# Antibody Fv substitutions against a Campylobacter sputorum RCK N-terminal domain-containing protein

The target is an RCK N-terminal domain-containing protein from Campylobacter sputorum.

Target sequence: MQIIGDRLINYEPLTYTKNPSNLHEHIVFDYDEKNIQLALNSNLKFSLIVNDSYEAIMANALGAKFIIIKNENIIHEIQNLATYYLFDSKIAMIVNDKNDILRAIKLRIDAVIYRRAIKNGNF

Starting Fv, numbered sequentially along each chain: VH: QVQLQQSGAELVRAGSSVKMSCKASGYTFTDYFMNWVKQRPGQGLEWIGYIFPNSAFTSYNEKFKGKTTLTVDRSSSTAYMQLRSLTSEDAAVYFCARDPEPAEEGEEEEEDSWGQGTTLTVSS VL: DIQMTQTTSSLSASLGDRVTISCRASQDVDDYLNWYQQKPDGTVKLLIYYTDRLHSGVPSRFSGSGSGTDYSLTISNLEHEDIATYFCQQSDISPETFGGGTKLEIK

Here is the predicted structure of the unmutated complex.
């Protein structure tokens, strides 16, 4: 499990935005084809918040660093896809505390991202 | 209680450099972005950039990239801003300002998310 | 860069009044819009972040609203301590940018 935002582990912060433009850092946004095209055209490092298996498959094919899942009910389905199709993208959860980490362990998630690691991360 | 204490006023000769400090207390220093802001007399506020104290990762307003260097000392919970090649354009009040997020982790409530400002005067 | 426009540079009001200060962004800033108060002595305080979230310790007579490109700060029941300059700021798109400020005076 990769851990982003632990106080003992140095990390580069992520920035949440709905309008990826003129950014040169690791951005996080909701799956949206227009904004994905903007990020690709600017050669930005990006991660995507996805709501279903279609968006997860596309996010991996488009080169997202993390595939962030907020709805825990779809995590198992998407993890099965990531294993079967050998995703390069890591399946991730946003976490706030140790209890969230323990839950992520039970879900066998690839990565956890502390909310404090995400600028503008109140989505 | 959150507090940002900035270093005292500076009078510095044109062409030289200055380094000012911002000491944080009352919260987990490494959890919050630290911004720096410039205010020239009688003018608005101008964002210089931020530093993320955990990794020392910086993001600068392009206007300030060649002018400023942001650093931190995690052991003393202190942020620093260095200005180089000073001109009269650099004479201003400079603030450090903690980002308003992520306050939801049960960190102590903020009362002073901005420092008191450091006045820089540049002499010819 | 995103331009933040506060078209009213100075505003006069009476004690107990309700005042509204407007801020317009040159493009959608997705509610990442903050409001700051600068007192005459130069001290700056955060009032509102993320459009409508009241910062800790800020009186409830302050409120924020808006979306997209148009945002507002409202001060209800104006008090003498509210004599200040008020700035908006967007934090969605780098570089972060501030409005020009609205100076509030009590007549």
């Amino acid at each position: 499990m990769q851990i982003i935002g632990d106080r003992l582990i140095n990390y580069e912060p992520l920035t949440y935005t709905k309008n990826p433009s003129n950014l040169h850092e690791h951005i996080v946004f909701d799956y949206d084809e227009k904004n994905i095209q903007l990020a690709l055209n600017s050669n930005l490092k990006f991660s995507l918040i996805v709501n279903d298996s279609y968006e997860a498959i596309m996010a991996n094919a488009l080169g997202a660093k993390f595939i962030i899942i907020k709805n825990e009910n779809i995590i198992h389905e998407i993890q099965n896809l990531a294993t079967y199709y050998l995703f390069d993208s890591k399946i991730a959860m946003i976490v706030n505390d140790k209890n969230d980490i323990l839950r992520a362990i039970k879900l066998r998630i690839d990565a956890v991202i502390y909310r404090r690691a995400i600028k503008n991360g109140n989505f | 209680q959150v507090q940002l204490q900035q270093s005292g006023a500076e009078l510095v000769r044109a062409g030289s450099s200055v380094k000012m400090s911002c000491k944080a207390s009352g919260y987990t220093f490494t959890d919050y972005f630290m911004n720096w802001v410039k205010q020239r007399p009688g003018q608005g506020l101008e964002w210089i950039g931020y530093i993320f104290p955990n990794s020392a990762f910086t993001s600068y307003n392009e206007k300030f990239k060649g002018k400023t260097t942001l650093t931190v000392d995690r052991s003393s919970s202190t942020a620093y801003m260095q200005l180089r090649s000073l001109t009269s354009e650099d004479a201003a009040v400079y603030f450090c300002a903690r980002d308003p997020e992520p306050a939801e982790e049960g960190e102590e409530e903020e009362e002073d998310s901005w420092g008191q400002g450091t006045t820089l005067t540049v002499s010819s | 860069d995103i331009q933040m426009t506060q078209t009213t540079s100075s505003l006069s009001a009476s004690l107990g009044d309700r005042v509204t200060i407007s801020c317009r962004a040159s493009q959608d800033v997705d509610d990442y819009l903050n409001w700051y108060q600068q007192k005459p002595d130069g001290t700056v305080k955060l009032l509102i972040y993320y459009t409508d979230r009241l910062h800790s310790g800020v009186p409830s007579r302050f409120s924020g609203s808006g979306s997209g490109t148009d945002y507002s700060l409202t001060i209800s029941n104006l008090e003498h301590e509210d004599i200040a300059t008020y700035f908006c700021q967007q934090s969605d798109i780098s570089p972060e940018t501030f409005g020009g400020g609205t100076k509030l005076e009590i007549k």

All structures and binding outcomes described here are computational predictions, not measurements.

## Heavy-chain CDR-H2 and CDR-H3

In silico, tyrosine in place of heavy Ser55, in CDR-H2, should lower affinity for the target sharply. The serine hydrogen-bonds to the backbone of target Tyr11, whereas the mutant yields no reliable binding pose. A short side chain can bring its hydroxyl close to a backbone, and a bulky ring probably cannot fit the same space. The starting design remains the parent sequence.

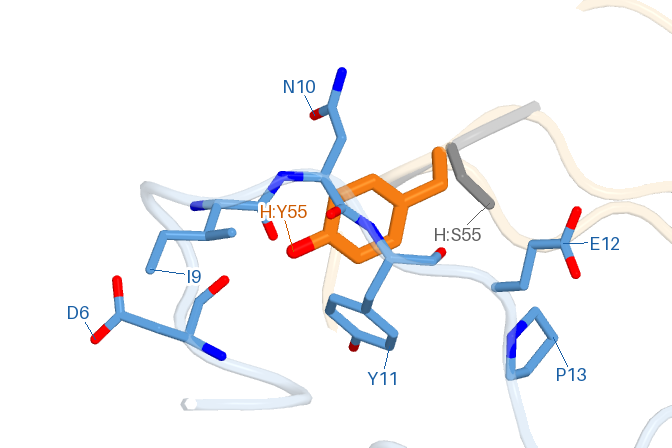
Tyrosine (orange) in place of heavy Ser55 (gray), superposed on the parent pose, with target Asp6 and Ile9 to Pro13 in blue. Throughout, dashed lines are the polar contacts of just the one model drawn; the description keeps to bonds found in a majority of the models.

As for alanine in place of heavy Pro102, in CDR-H3, the binder is predicted to end up binding worse. The proline has no persistent contact with the target, and the mutant cannot be placed with confidence, so contacts do not explain the loss. Proline restricts its own backbone and may help hold the loop in shape. The substitution is dropped.

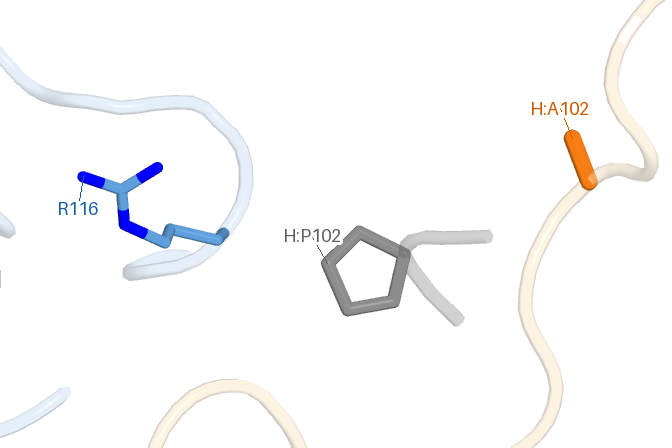
Alanine in place of heavy Pro102, superposed on the parent pose, with target Arg116.

With leucine in place of heavy Pro102 and threonine in place of heavy Glu105, both in CDR-H3, predicted binding deteriorates relative to the parent sequence. Of the original residues, only Glu105 reaches the target, grazing Asn96, and the mutant's pose is uncertain. The result fits a structural role for proline, but the accompanying loss of a negative charge could also contribute. Neither substitution is kept.

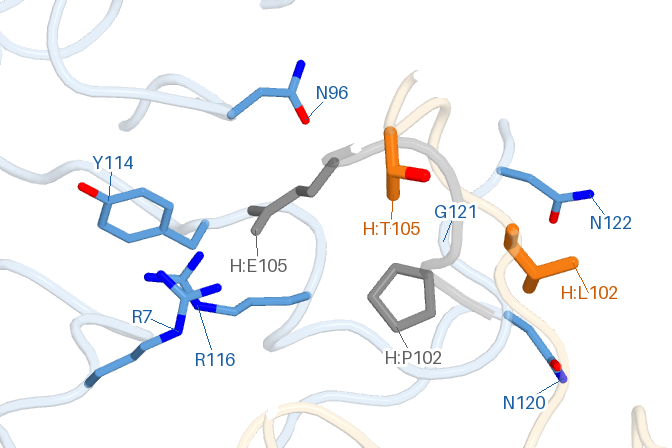
Leucine in place of heavy Pro102 and threonine in place of heavy Glu105, superposed on the parent pose, with target residues including Asn96, Arg116 and Asn122.

## Light-chain CDR-L3

In silico, glutamate in place of light Asp92 should reduce affinity for the target. The aspartate makes only glancing contact with target Thr17, Lys18, Asn19 and Asn120, and no dependable pose emerges for the mutant. Because the charge is unchanged, the extra length and flexibility of glutamate may be at fault, although such faint contacts offer little evidence. Asp92 stays.

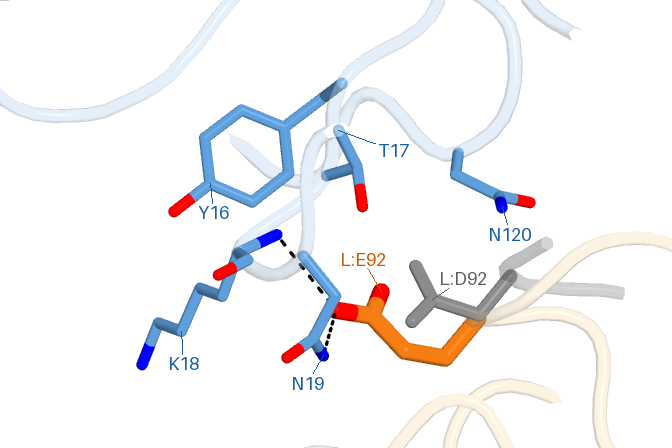
Glutamate in place of light Asp92, with target Tyr16 to Asn19 and Asn120.

## CDR-H1 and CDR-H3 near target Arg116

As for glycine in place of heavy Asp31, in CDR-H1, the binder is expected to bind less well. The aspartate lies against target Arg7 and Arg116 and forms salt bridges with them; the mutant has no well-defined pose. Glycine offers neither a charge nor a side chain, and losing the carboxylate beside these arginines is a likely cause. The parent sequence is unchanged.

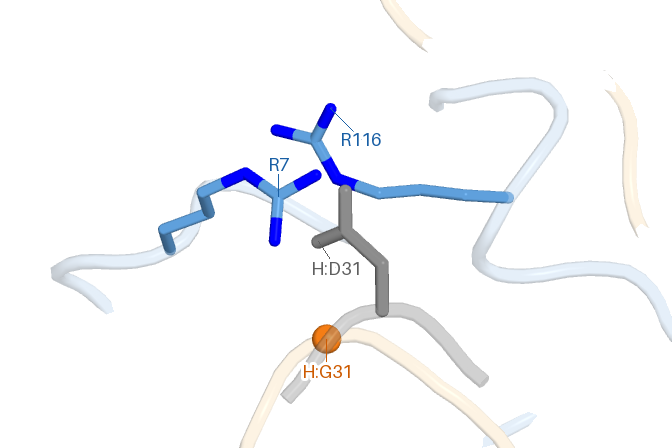
Glycine in place of heavy Asp31, with target Arg7 and Arg116.

With asparagine in place of heavy Glu101, in CDR-H3, predicted binding improves over the parent sequence. The glutamate touches and hydrogen-bonds to target Asn122, whereas the asparagine merely brushes target Arg116. Elsewhere, heavy Ser55 gains packing against target Tyr11, and light Arg53 loses contact with target Asn122.

These contacts do not readily account for the gain. One possibility is that a shorter, neutral residue eases repulsion within the very acidic CDR-H3. This mutant becomes the parent sequence.

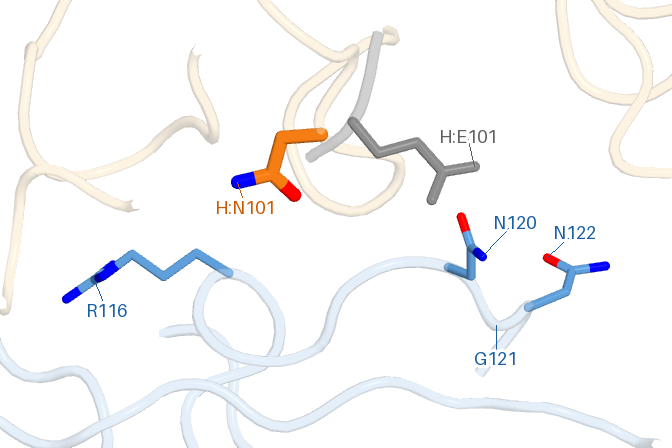
Asparagine in place of heavy Glu101, with target Arg116 and Asn120 to Asn122.

In silico, asparagine in place of heavy Asp31 should weaken affinity for the target. The amide still rests against target Arg116 and hydrogen-bonds to it, but the salt bridges to Arg7 and Arg116 disappear. Heavy Ser55 also loses its packing on target Tyr11. Asparagine has nearly the shape of aspartate, so this mutant and the glycine mutant together suggest that the negative charge is what matters. Asp31 is retained.

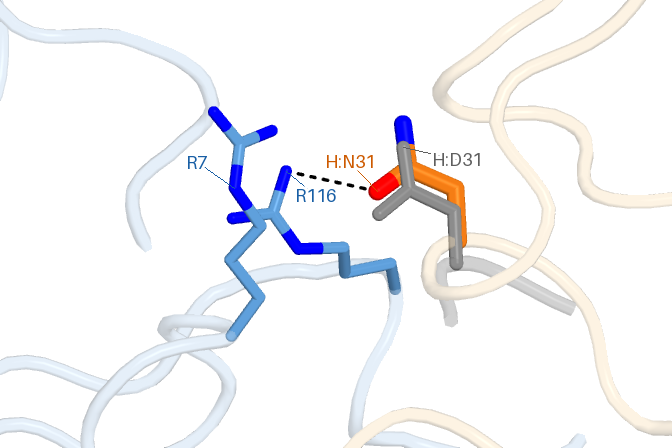
Asparagine in place of heavy Asp31, with target Arg7 and Arg116.

As for aspartate in place of heavy Pro102, the binder is predicted to bind far worse. The proline still has no lasting target contact, and the mutant gives no trustworthy pose. Small, hydrophobic and acidic replacements have all fared poorly here, the leucine as part of a pair, which points to a role for proline in loop conformation. Another negative charge in an acidic loop may add to the penalty. Pro102 stays.

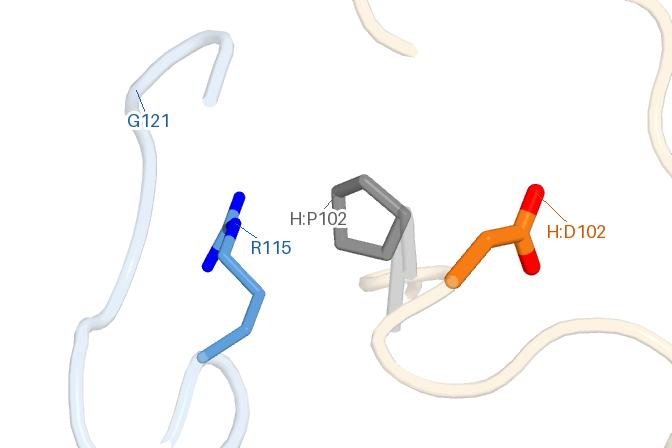
Aspartate in place of heavy Pro102, with target Arg115 and Gly121.

## Residues around target Pro13 and Lys119 to Gly121

With arginine in place of light Tyr32, in CDR-L1, predicted binding deteriorates markedly relative to the parent sequence. In that sequence the tyrosine lies against target Asn120 and Gly121 and hydrogen-bonds to the Gly121 backbone. The mutant cannot be positioned reliably. A long, positively charged side chain may be ill suited to this neutral site, particularly with target Lys18 and Lys119 in the flanking loops. The substitution is not carried forward.

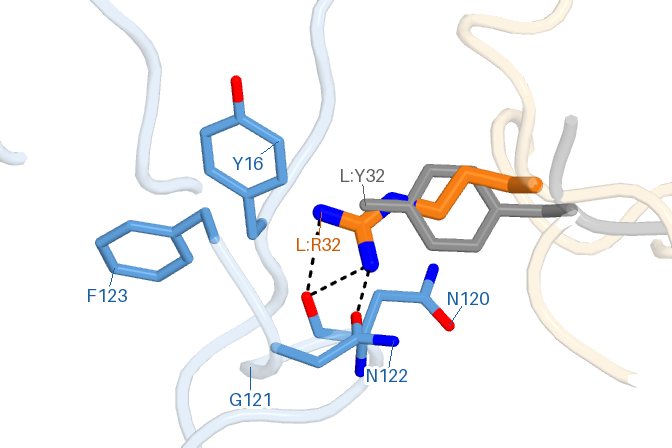
Arginine in place of light Tyr32, with target Tyr16 and Asn120 to Phe123.

In silico, tyrosine in place of heavy Asp99, in CDR-H3, should greatly lower affinity for the target. The aspartate forms a salt bridge with target Lys119, and the mutant's binding mode is unresolved. Tyrosine removes the countercharge and adds bulk where heavy Phe33 and light Glu96 also converge on the lysine; either change could explain the loss. Asp99 is kept.

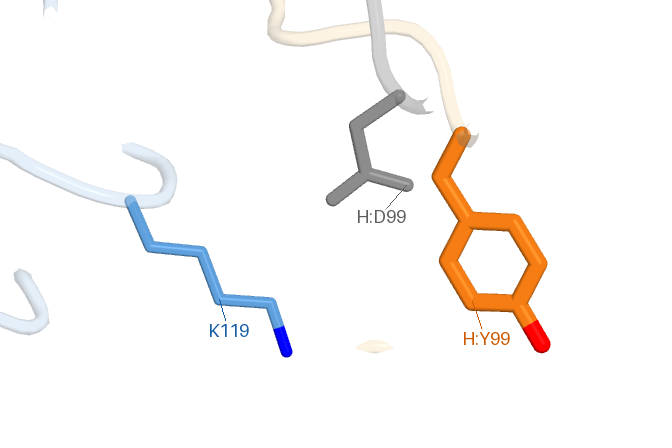
Tyrosine in place of heavy Asp99, with target Lys119.

As for tyrosine in place of heavy Phe33, in CDR-H1, the binder is expected to end up binding much worse. The phenylalanine sits against target Pro13 and Lys119, whereas no convincing pose is found for the mutant. The residues differ only by a hydroxyl, suggesting that the ring occupies a snug site with no room or hydrogen-bond partner for a polar tip. The parent sequence stands.

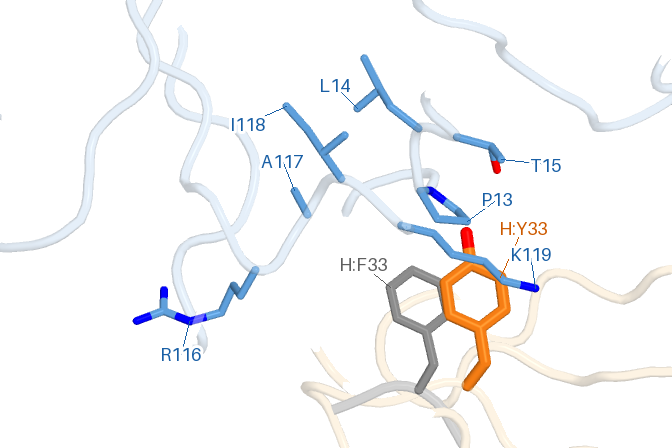
Tyrosine in place of heavy Phe33, with target Pro13 to Thr15 and Arg116 to Lys119.

With leucine in place of heavy Phe52, in CDR-H2, and asparagine in place of light Tyr32, predicted binding improves over the parent sequence. Heavy Phe52 contacts target Pro13 and Ala117; the leucine keeps Pro13 and trades Ala117 for Tyr11, remaining a hydrophobic partner for this surface. Light Asn32 preserves the tyrosine's contact with target Asn120 and its hydrogen bond to the Gly121 backbone. It gives up packing on Gly121 but adds a hydrogen bond to the backbone of target Tyr16.

Nearby, light Tyr50 now contacts target Gly121, light Ser91 gains a hydrogen bond to target Asn120, and light Asp92 gains one to target Thr17. Heavy Ser55 loses its packing on target Tyr11. A compact, neutral amide may link the two target loops and let its neighbours approach in a way that arginine would not. Neither substitution is tested alone, however, so the gain belongs to the pair, and both enter the parent sequence.

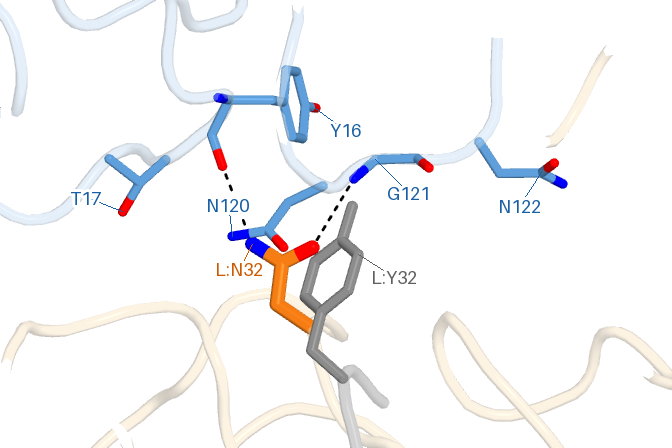
Asparagine in place of light Tyr32, with target Tyr16, Thr17 and Asn120 to Asn122.

## Light-chain CDR-L1 and CDR-L2

In silico, threonine in place of light Asp30, in CDR-L1, should raise affinity for the target. The aspartate contacts target Lys18 and forms a salt bridge with it. The threonine gives up that ion pair but fits against target Tyr16, Thr17 and Lys18, and hydrogen-bonds to the Lys18 backbone and to Asn19. Its methyl and hydroxyl groups allow both close packing and polar contact, which plausibly outweigh a salt bridge to a flexible lysine. This mutant becomes the parent sequence.

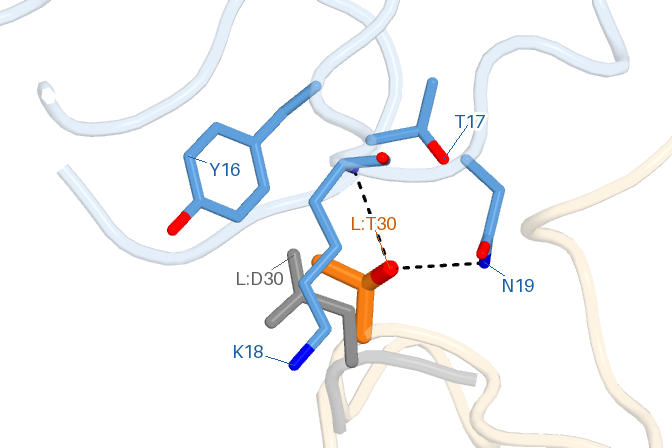
Threonine in place of light Asp30, with target Tyr16 to Asn19.

As for isoleucine in place of light Arg53, in CDR-L2, the binder is predicted to bind about as well as before. In the current parent sequence the arginine again rests against target Asn122, and the isoleucine does the same. Neither forms a hydrogen bond or salt bridge with the target, so charge appears unimportant here. Arg53 is retained.

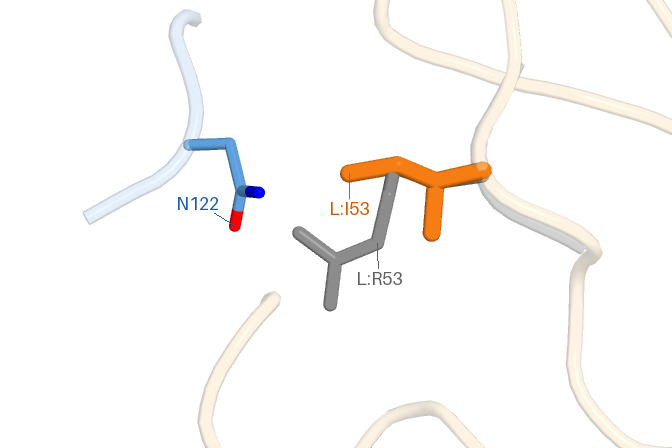
Isoleucine in place of light Arg53, with target Asn122.

## The overall interface

The best design carries heavy Leu52 and Asn101 with light Thr30 and Asn32. It is predicted to bind far better than the starting Fv, and its interface is modelled with confidence.

Final Fv sequence: VH: QVQLQQSGAELVRAGSSVKMSCKASGYTFTDYFMNWVKQRPGQGLEWIGYILPNSAFTSYNEKFKGKTTLTVDRSSSTAYMQLRSLTSEDAAVYFCARDPNPAEEGEEEEEDSWGQGTTLTVSS VL: DIQMTQTTSSLSASLGDRVTISCRASQDVTDNLNWYQQKPDGTVKLLIYYTDRLHSGVPSRFSGSGSGTDYSLTISNLEHEDIATYFCQQSDISPETFGGGTKLEIK

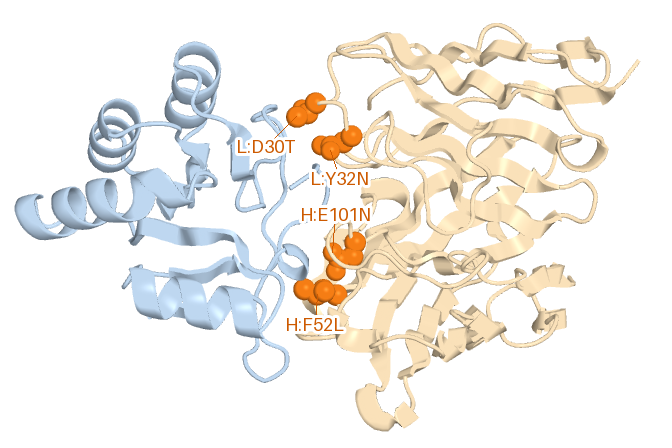
The whole final complex, with the target in pale blue, the binder in pale orange and side chains that differ from the start as orange spheres.

The predictions favor carboxylates facing the target's basic residues. Heavy Asp31 pairs with target Arg7 and Arg116, and heavy Asp99 and light Glu96 pair with target Lys119. In the final model, light Asp28 supplies a salt bridge to target Lys18. Acidity is not favored everywhere, since neutral residues do better at heavy 101 and light 30.

Around target Tyr11 and Pro13, the models favor hydrophobic packing from heavy Phe33, Leu52 and Phe57, with heavy Asn54 and a small Ser55 hydrogen-bonding to the Tyr11 backbone. Along target Tyr16 to Asn19 and Asn120 to Gly121, they favor short polar side chains: light Thr30, Asn32, Ser91 and Asp92. Heavy Pro102, which contacts target Arg115 in the final model, is best preserved, whereas light 53 tolerates either arginine or isoleucine.

The changes that the predictions disfavor are removing the charge at heavy 31, placing tyrosine at heavy 33, 55 or 99, replacing heavy Pro102, lengthening light Asp92 and introducing arginine at light 32.